The target was a tetratricopeptide repeat-domain-containing protein from Jimgerdemannia flammicorona.

Target sequence: MSEEQSKYDKAEPLYERVLAIRKKVLGAEHPNTALDLCNLAFLYIGQGEYDQATSFLERALAIFEKVLGSEHQNMTKSLQALAICLRTV

Starting minibinder sequence: MSEEEKEAIKAEFREWKEANLAIIRIKKRRLRRSRKMSPAARRRMIRLYDRLARIFEEIGVEDVEEYLEELDAAQ

The predicted pose of the binder on its target:
Amino acid sequence: MSEEQSKYDKAEPLYERVLAIRKKVLGAEHPNTALDLCNLAFLYIGQGEYDQATSFLERALAIFEKVLGSEHQNMTKSLQALAICLRTV
Amino acid sequence: MSEEEKEAIKAEFREWKEANLAIIRIKKRRLRRSRKMSPAARRRMIRLYDRLARIFEEIGVEDVEEYLEELDAAQ
């Protein structure tokens, strides 16, 4: 197992835990939830698990498309999360 | 918020948007040259970068201006 694979194995359970908590506290359609999904996508990209990675990234992008609509109040946070997501994946 | 402050924010938004679109173009170029993934996985990733670019492109300075006006009205 490479050192890169070992880092991903240790990080994966942490990200999943954070995602579950985030969904409960902030709801499934919050920019921080989308960023959590981007972090999971990045983790799976690093493992070569591209089917799972694209599934998470599709979910993150769907959230961004919704939260950046004209009625959302957190535009600044949403734009920040979008840019972070881009740099992560 | 003053009109001068709003114009500065909109100008900064335009530069930010163009920078992020440029990052997407760079990432797509690198991905097309990569041999680390299957052609099918590469195509899926390119489509997701294209979708990401559309999200950036669809946010206009007009959306930022509307948001700034909503903040003023909420105060």

All structures and binding outcomes described here were computed, and none came from an experiment.

## Variant 1: M45F

Met45, on the binder's second helix, lay against the target's Ile45. The predicted consequence of M45F was strengthened binding, and this variant became the working design. The phenylalanine kept that contact and also reached the target's Tyr50 and Thr54. A broad, rigid ring probably covered this largely nonpolar patch better than a slender methionine.

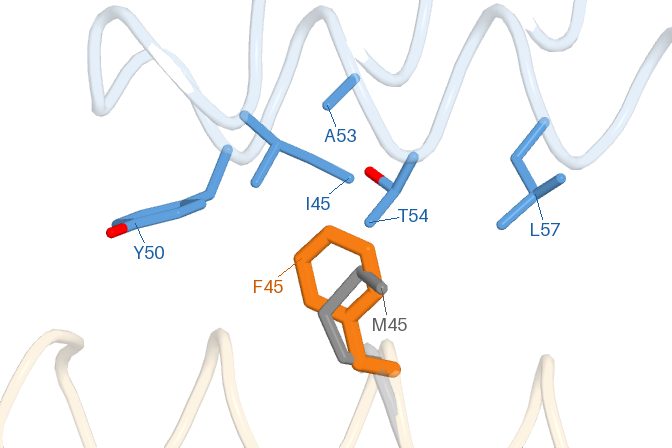
M45F, with the old side chain in gray, the new one in orange, and target residues including Ile45, Tyr50 and Thr54 in blue. Only one of the repeated predictions is pictured each time, with dashes for its possible hydrogen bonds; only those that persist from model to model count as bonds in the text.

## Variant 2: A41V/Y67E

The binder's Ala41, in helix 2, touched the target's Tyr50, while Tyr67, in helix 3, rested on the target's His72 and Met75. With A41V/Y67E in place, the binder plausibly bound worse, by the prediction, and both edits were dropped. Val41 still met Tyr50, but Glu67 only grazed the target's Met75 and Thr76. Trading a ring for a charge beside methionine may have cost packing, although the valine could have contributed.

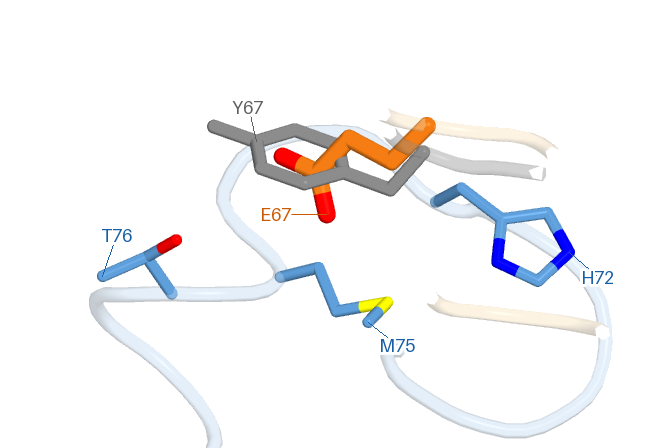
Y67E beside the target's His72, Met75 and Thr76.

## Variant 3: Y67Q

Y67Q alone put a neutral amide in place of the binder ring that lay on the target's His72 and Met75. The computed binding outlook was likely negative, and tyrosine stayed. Glutamine held on to Met75 but not His72, suggesting that the ring's contact with the histidine was useful in this design.

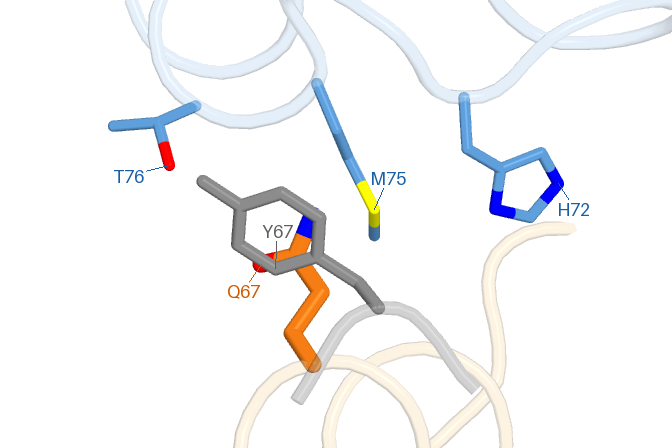
Y67Q with the target's His72, Met75 and Thr76.

## Variant 4: I55L

Ile55, in binder helix 2, sat against the target's Leu61, Glu65 and Leu82. For the I55L variant, predicted affinity fell relative to the working design, which kept isoleucine. Leucine exchanged the target's Leu61 for Phe64, and the binder's Leu52 lost touch with the target's Leu86. The isomers are similarly hydrophobic, so the position of the branch probably mattered to the fit.

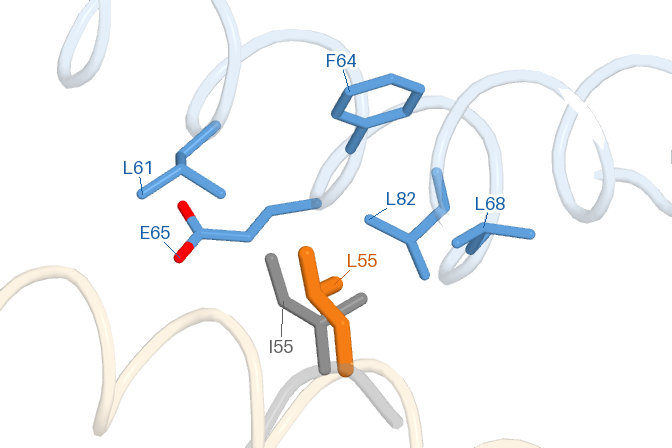
I55L among the target's Leu61, Phe64, Glu65 and Leu82.

## Variant 5: W16L

Trp16, in binder helix 1, covered the target's Leu79 and Ala83. The model estimated that W16L greatly diminished binding, and the edit was discarded. Leucine made no lasting contact with the target. The binder's Phe13 moved against Leu79, but contacts along helix 2 were lost. The large indole apparently spanned a gap that leucine could not, and may have helped seat the whole binder.

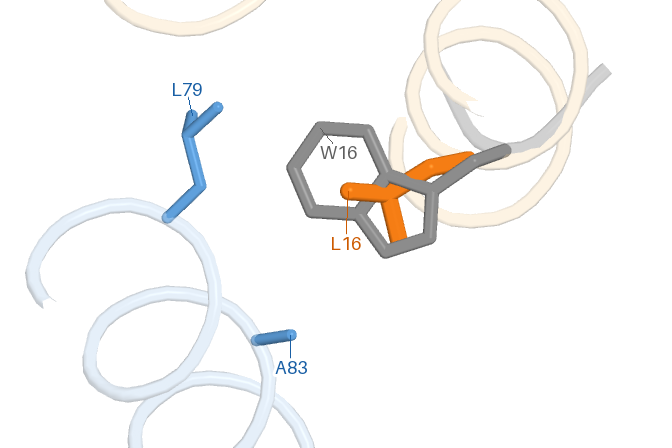
W16L opposite the target's Leu79 and Ala83.

## Variant 6: F45Y/L52F

Both edits lay in binder helix 2, where Phe45 touched the target's Ile45, Tyr50 and Thr54, and Leu52 touched its Leu82 and Leu86. Stronger binding was the predicted consequence of F45Y/L52F, which became the working design.

Tyr45 gave up Tyr50, reached the target's Leu57 and hydrogen-bonded to the backbone of its Val89. Phe52 kept the old leucine's partners and added the target's Leu61, Cys85 and Val89. Nearby, the binder's Arg44 gained hydrogen bonds and its Tyr49 met the target's Leu86. Fuller occupation of the hydrophobic surface between target helices was a plausible cause, but this variant could not divide the credit between the edits.

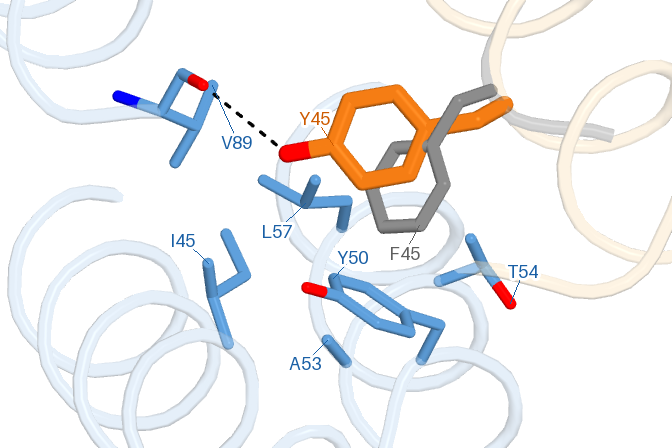
F45Y with the target's Ile45, Tyr50, Thr54, Leu57 and Val89.

## Variant 7: Y67Q

Y67Q was tried in the updated working design, where the binder's Tyr67 rested only on the target's Met75. With the edit in place, the modelled binder plausibly bound about as well as before, and the working design was unchanged. Glutamine preserved the Met75 contact. Unlike in variant 3, the ring had no His72 contact to lose, which may explain the different outcome.

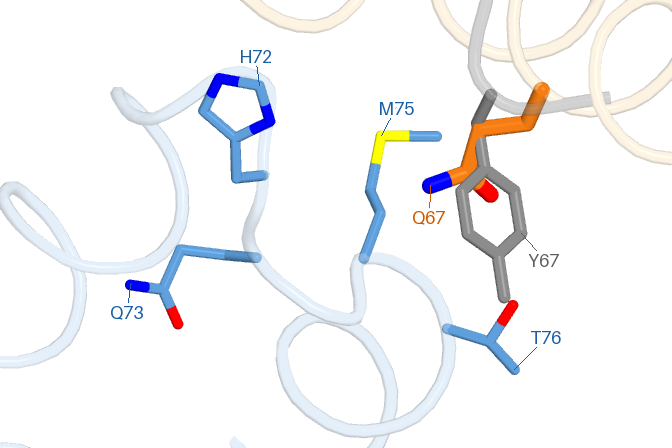
Y67Q near the target's His72, Gln73, Met75 and Thr76.

## Variant 8: R43E

Arg43, in binder helix 2, had no persistent partner on the target. For R43E, the predicted binding outlook was likely neutral, and the edit was not adopted. Glutamate made no lasting contact either, and although a few contacts shifted elsewhere, the charge reversal was probably too far from the target to matter.

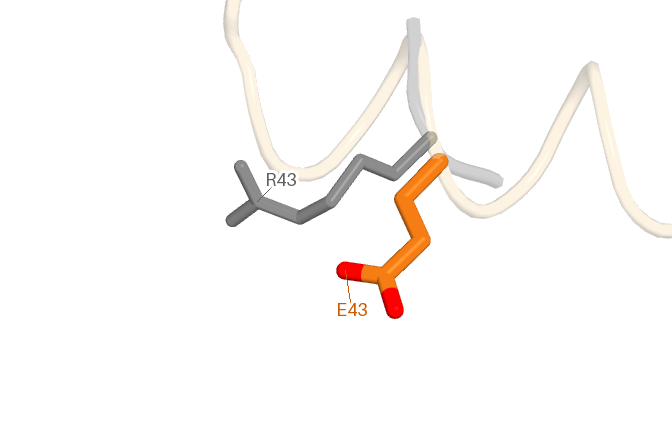
R43E, with no target residue close enough to be drawn.

## Variant 9: K36R/F52L

Lys36, in a binder loop, brushed the target's Tyr50, while Phe52 nestled among the target's Leu61, Leu82, Cys85, Leu86 and Val89. Computed affinity for the K36R/F52L variant fell far below that of the working design, and neither edit was kept. Arg36 remained marginal, whereas Leu52 no longer reached Cys85 or Val89, and the binder's Tyr49 slipped off Leu86. An underfilled site around position 52 seemed the likelier cause, though it was not tested alone.

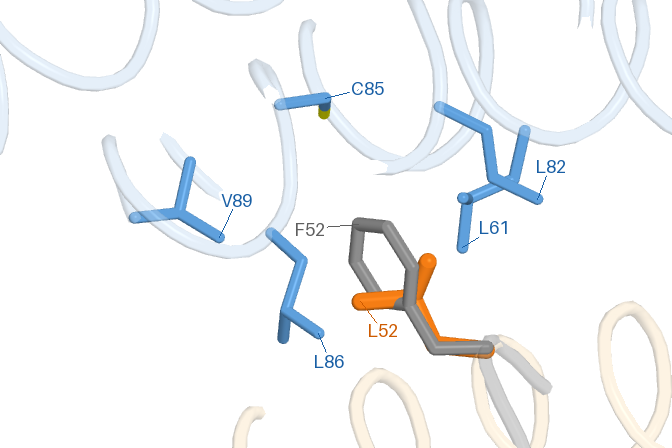
F52L among the target's Leu61, Leu82, Cys85, Leu86 and Val89.

## Variant 10: N20S/V64Y

The binder's Asn20, in helix 1, leaned on the target's Leu86, and Val64, in helix 3, skimmed the target's Met75. By the model's estimate, N20S/V64Y sharply diminished binding, so the pair was set aside. Serine scarcely reached Leu86, and Tyr64 found no stable target partner. The binder's Tyr45 also lost its hydrogen bond to the target's Val89, and Tyr49 left Leu86. Thinner cover over that leucine may have hurt, but so might the added bulk at position 64.

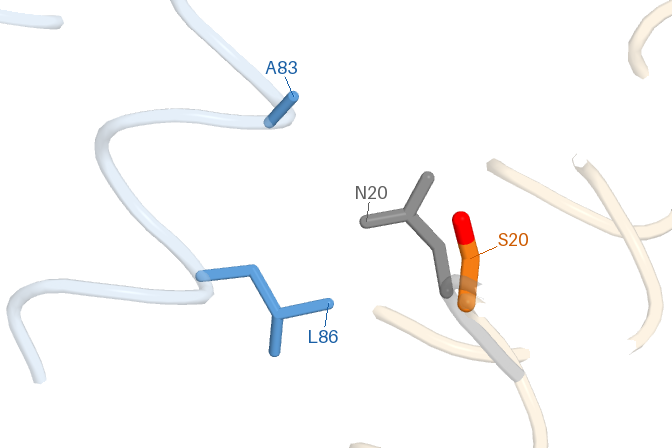
N20S beside the target's Ala83 and Leu86.

## Variant 11: F13I/I24A

In binder helix 1, Phe13 lightly touched the target's Leu79, and Ile24 pressed against its Leu86. The expected consequence of F13I/I24A was weakened binding, and the working design stood. Ile13 had no regular target contact, while Ala24 still met Leu86. The binder's Lys27 shifted from that leucine toward the target's Arg87 and Val89. Both edits removed nonpolar bulk, so either could have loosened the fit of this helix.

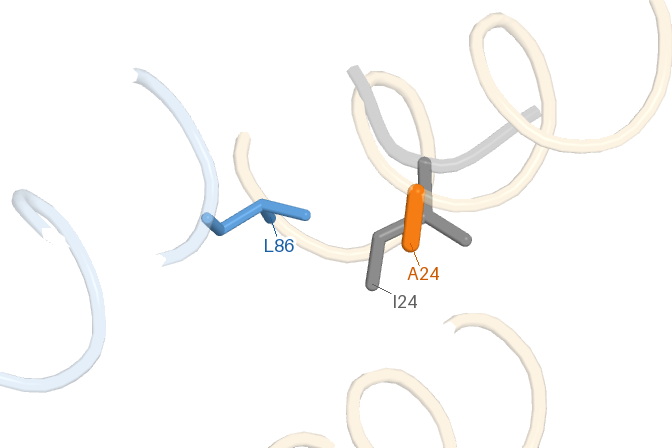
I24A facing the target's Leu86.

## Variant 12: Y49R

Tyr49, in binder helix 2, lay on the target's Leu86 and hydrogen-bonded to the backbone of its Val89. With Y49R in place, the binder plausibly bound far worse, according to the model, and tyrosine was retained. The variant could not be placed reliably on the target, leaving its contacts unknown. Arginine can donate hydrogen bonds, but a flexible, charged side chain was probably a poor substitute for a ring against leucine.

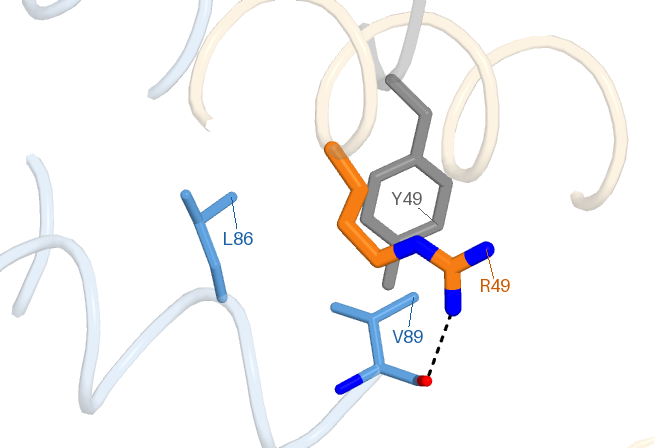
Y49R with the target's Leu86 and Val89.

## Variant 13: K27A/F52M

Lys27, in binder helix 1, lay along the target's Leu86, and Phe52 occupied the adjoining hydrophobic site bounded by the target's Leu61, Leu82, Cys85 and Val89. The modelled outlook for K27A/F52M was likely negative, by a wide margin, and the variant was rejected. No trustworthy binding arrangement emerged. Losing both the lysine's hydrocarbon stem and the phenyl ring may have stripped too much packing from Leu86, but there were no contacts to confirm this.

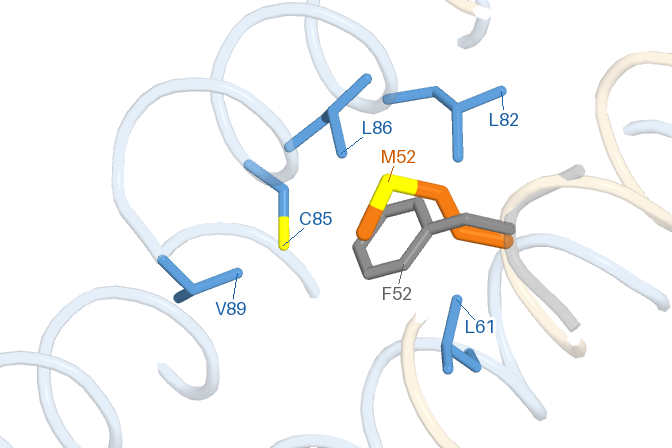
F52M, with the variant laid onto the earlier design's pose, among the target's Leu61, Leu82, Cys85, Leu86 and Val89.

## Variant 14: I55K/F56L

In binder helix 2, Ile55 contacted the target's Glu65 and Leu82, and Phe56 contacted its Leu82 and Leu86. Predicted affinity dropped steeply for I55K/F56L, which was not carried forward. The model could not settle on a convincing complex. Lysine might in principle have paired with Glu65, but a charge near Leu82, a smaller side chain at position 56, or both probably disrupted the hydrophobic center.

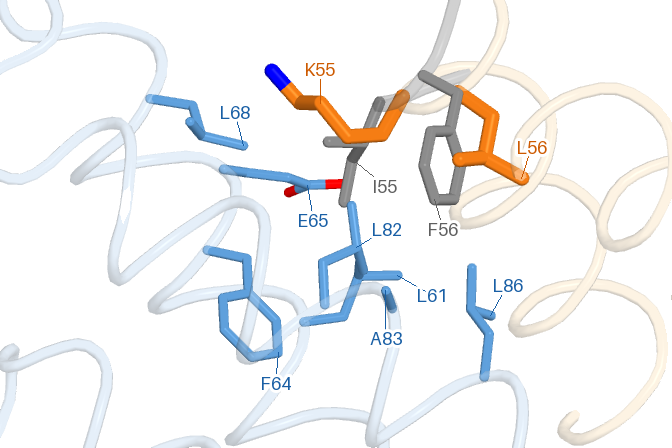
I55K/F56L with target residues including Leu61, Glu65, Leu82 and Leu86.

## Variant 15: R44V/F52M

Arg44, in binder helix 2, formed salt bridges with the target's Asp51 and Glu58 and hydrogen bonds with its Asp51 backbone, Thr54 and Ser55. Phe52 filled the site beside the target's Cys85 and Val89. The model estimated that R44V/F52M diminished binding, and both edits were abandoned.

Valine kept only a nonpolar contact with Thr54. Met52 touched the target's Leu61, Leu82 and Leu86 but, like leucine earlier, missed Cys85 and Val89. Either the lost polar network or the lost ring could account for the decline. The milder outcome than in variant 13 suggested that F52M was not solely responsible there.

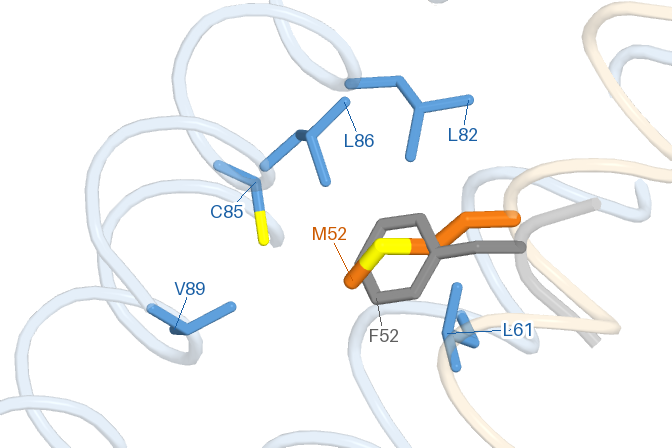
F52M within reach of the target's Leu61, Leu82, Cys85, Leu86 and Val89.

## Variant 16: A19D/Y45F

Ala19, in binder helix 1, made no sustained target contact. Tyr45 touched the target's Ile45, Thr54 and Leu57 and hydrogen-bonded to its Val89 backbone. A19D/Y45F had the predicted consequence of strengthening binding, and it became the working design.

Asp19 also stayed clear of the target. Phe45 gave up the hydrogen bond and Leu57 but regained the target's Tyr50, while the binder's Phe52 extended to Leu57. The tyrosine hydroxyl thus appeared dispensable. The two rings may have shared the surface better, although an indirect effect of the aspartate could not be excluded.

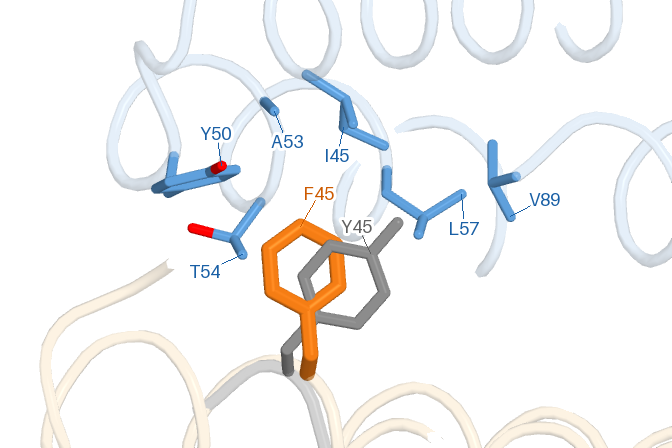
Y45F with the target's Ile45, Tyr50, Thr54, Leu57 and Val89.

## What the target asked of a binder

Variant 16 was the best design overall. It differed from the start by A19D/M45F/L52F and was predicted to bind far better, with a confidently modelled interface.

Final sequence: MSEEEKEAIKAEFREWKEDNLAIIRIKKRRLRRSRKMSPAARRRFIRLYDRFARIFEEIGVEDVEEYLEELDAAQ

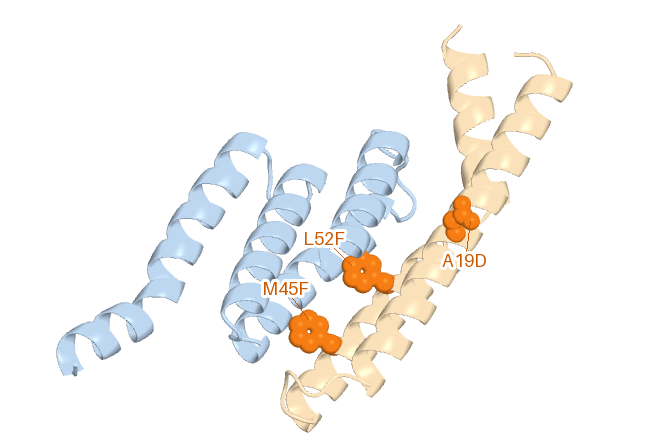
The whole final complex, with the target in pale blue, the binder in pale orange and the side chains that differ from the start as orange spheres.

The predictions favored large aromatic side chains on the target's hydrophobic helical face. On the binder, that meant Phe45 against the target's Ile45, Tyr50 and Thr54, Trp16 over Leu79 and Ala83, and Tyr49 at Leu86 and the Val89 backbone. Isoleucine was preferred to leucine at binder position 55, beside the target's Leu82.

Evidence from paired edits also favored a phenylalanine at binder position 52, reaching the target's Cys85 and Val89, and keeping the binder's Asn20, Ile24, Lys27 and Phe56 around the target's Leu86. The binder's Arg44 suited the acidic patch at the target's Asp51 and Glu58, though it too was never changed alone.

The predictions argued against shrinking the central side chains or introducing charge beside the target's leucines. Binder position 43 tolerated a charge reversal, and position 67 accepted glutamine when its ring was not engaging the target's His72.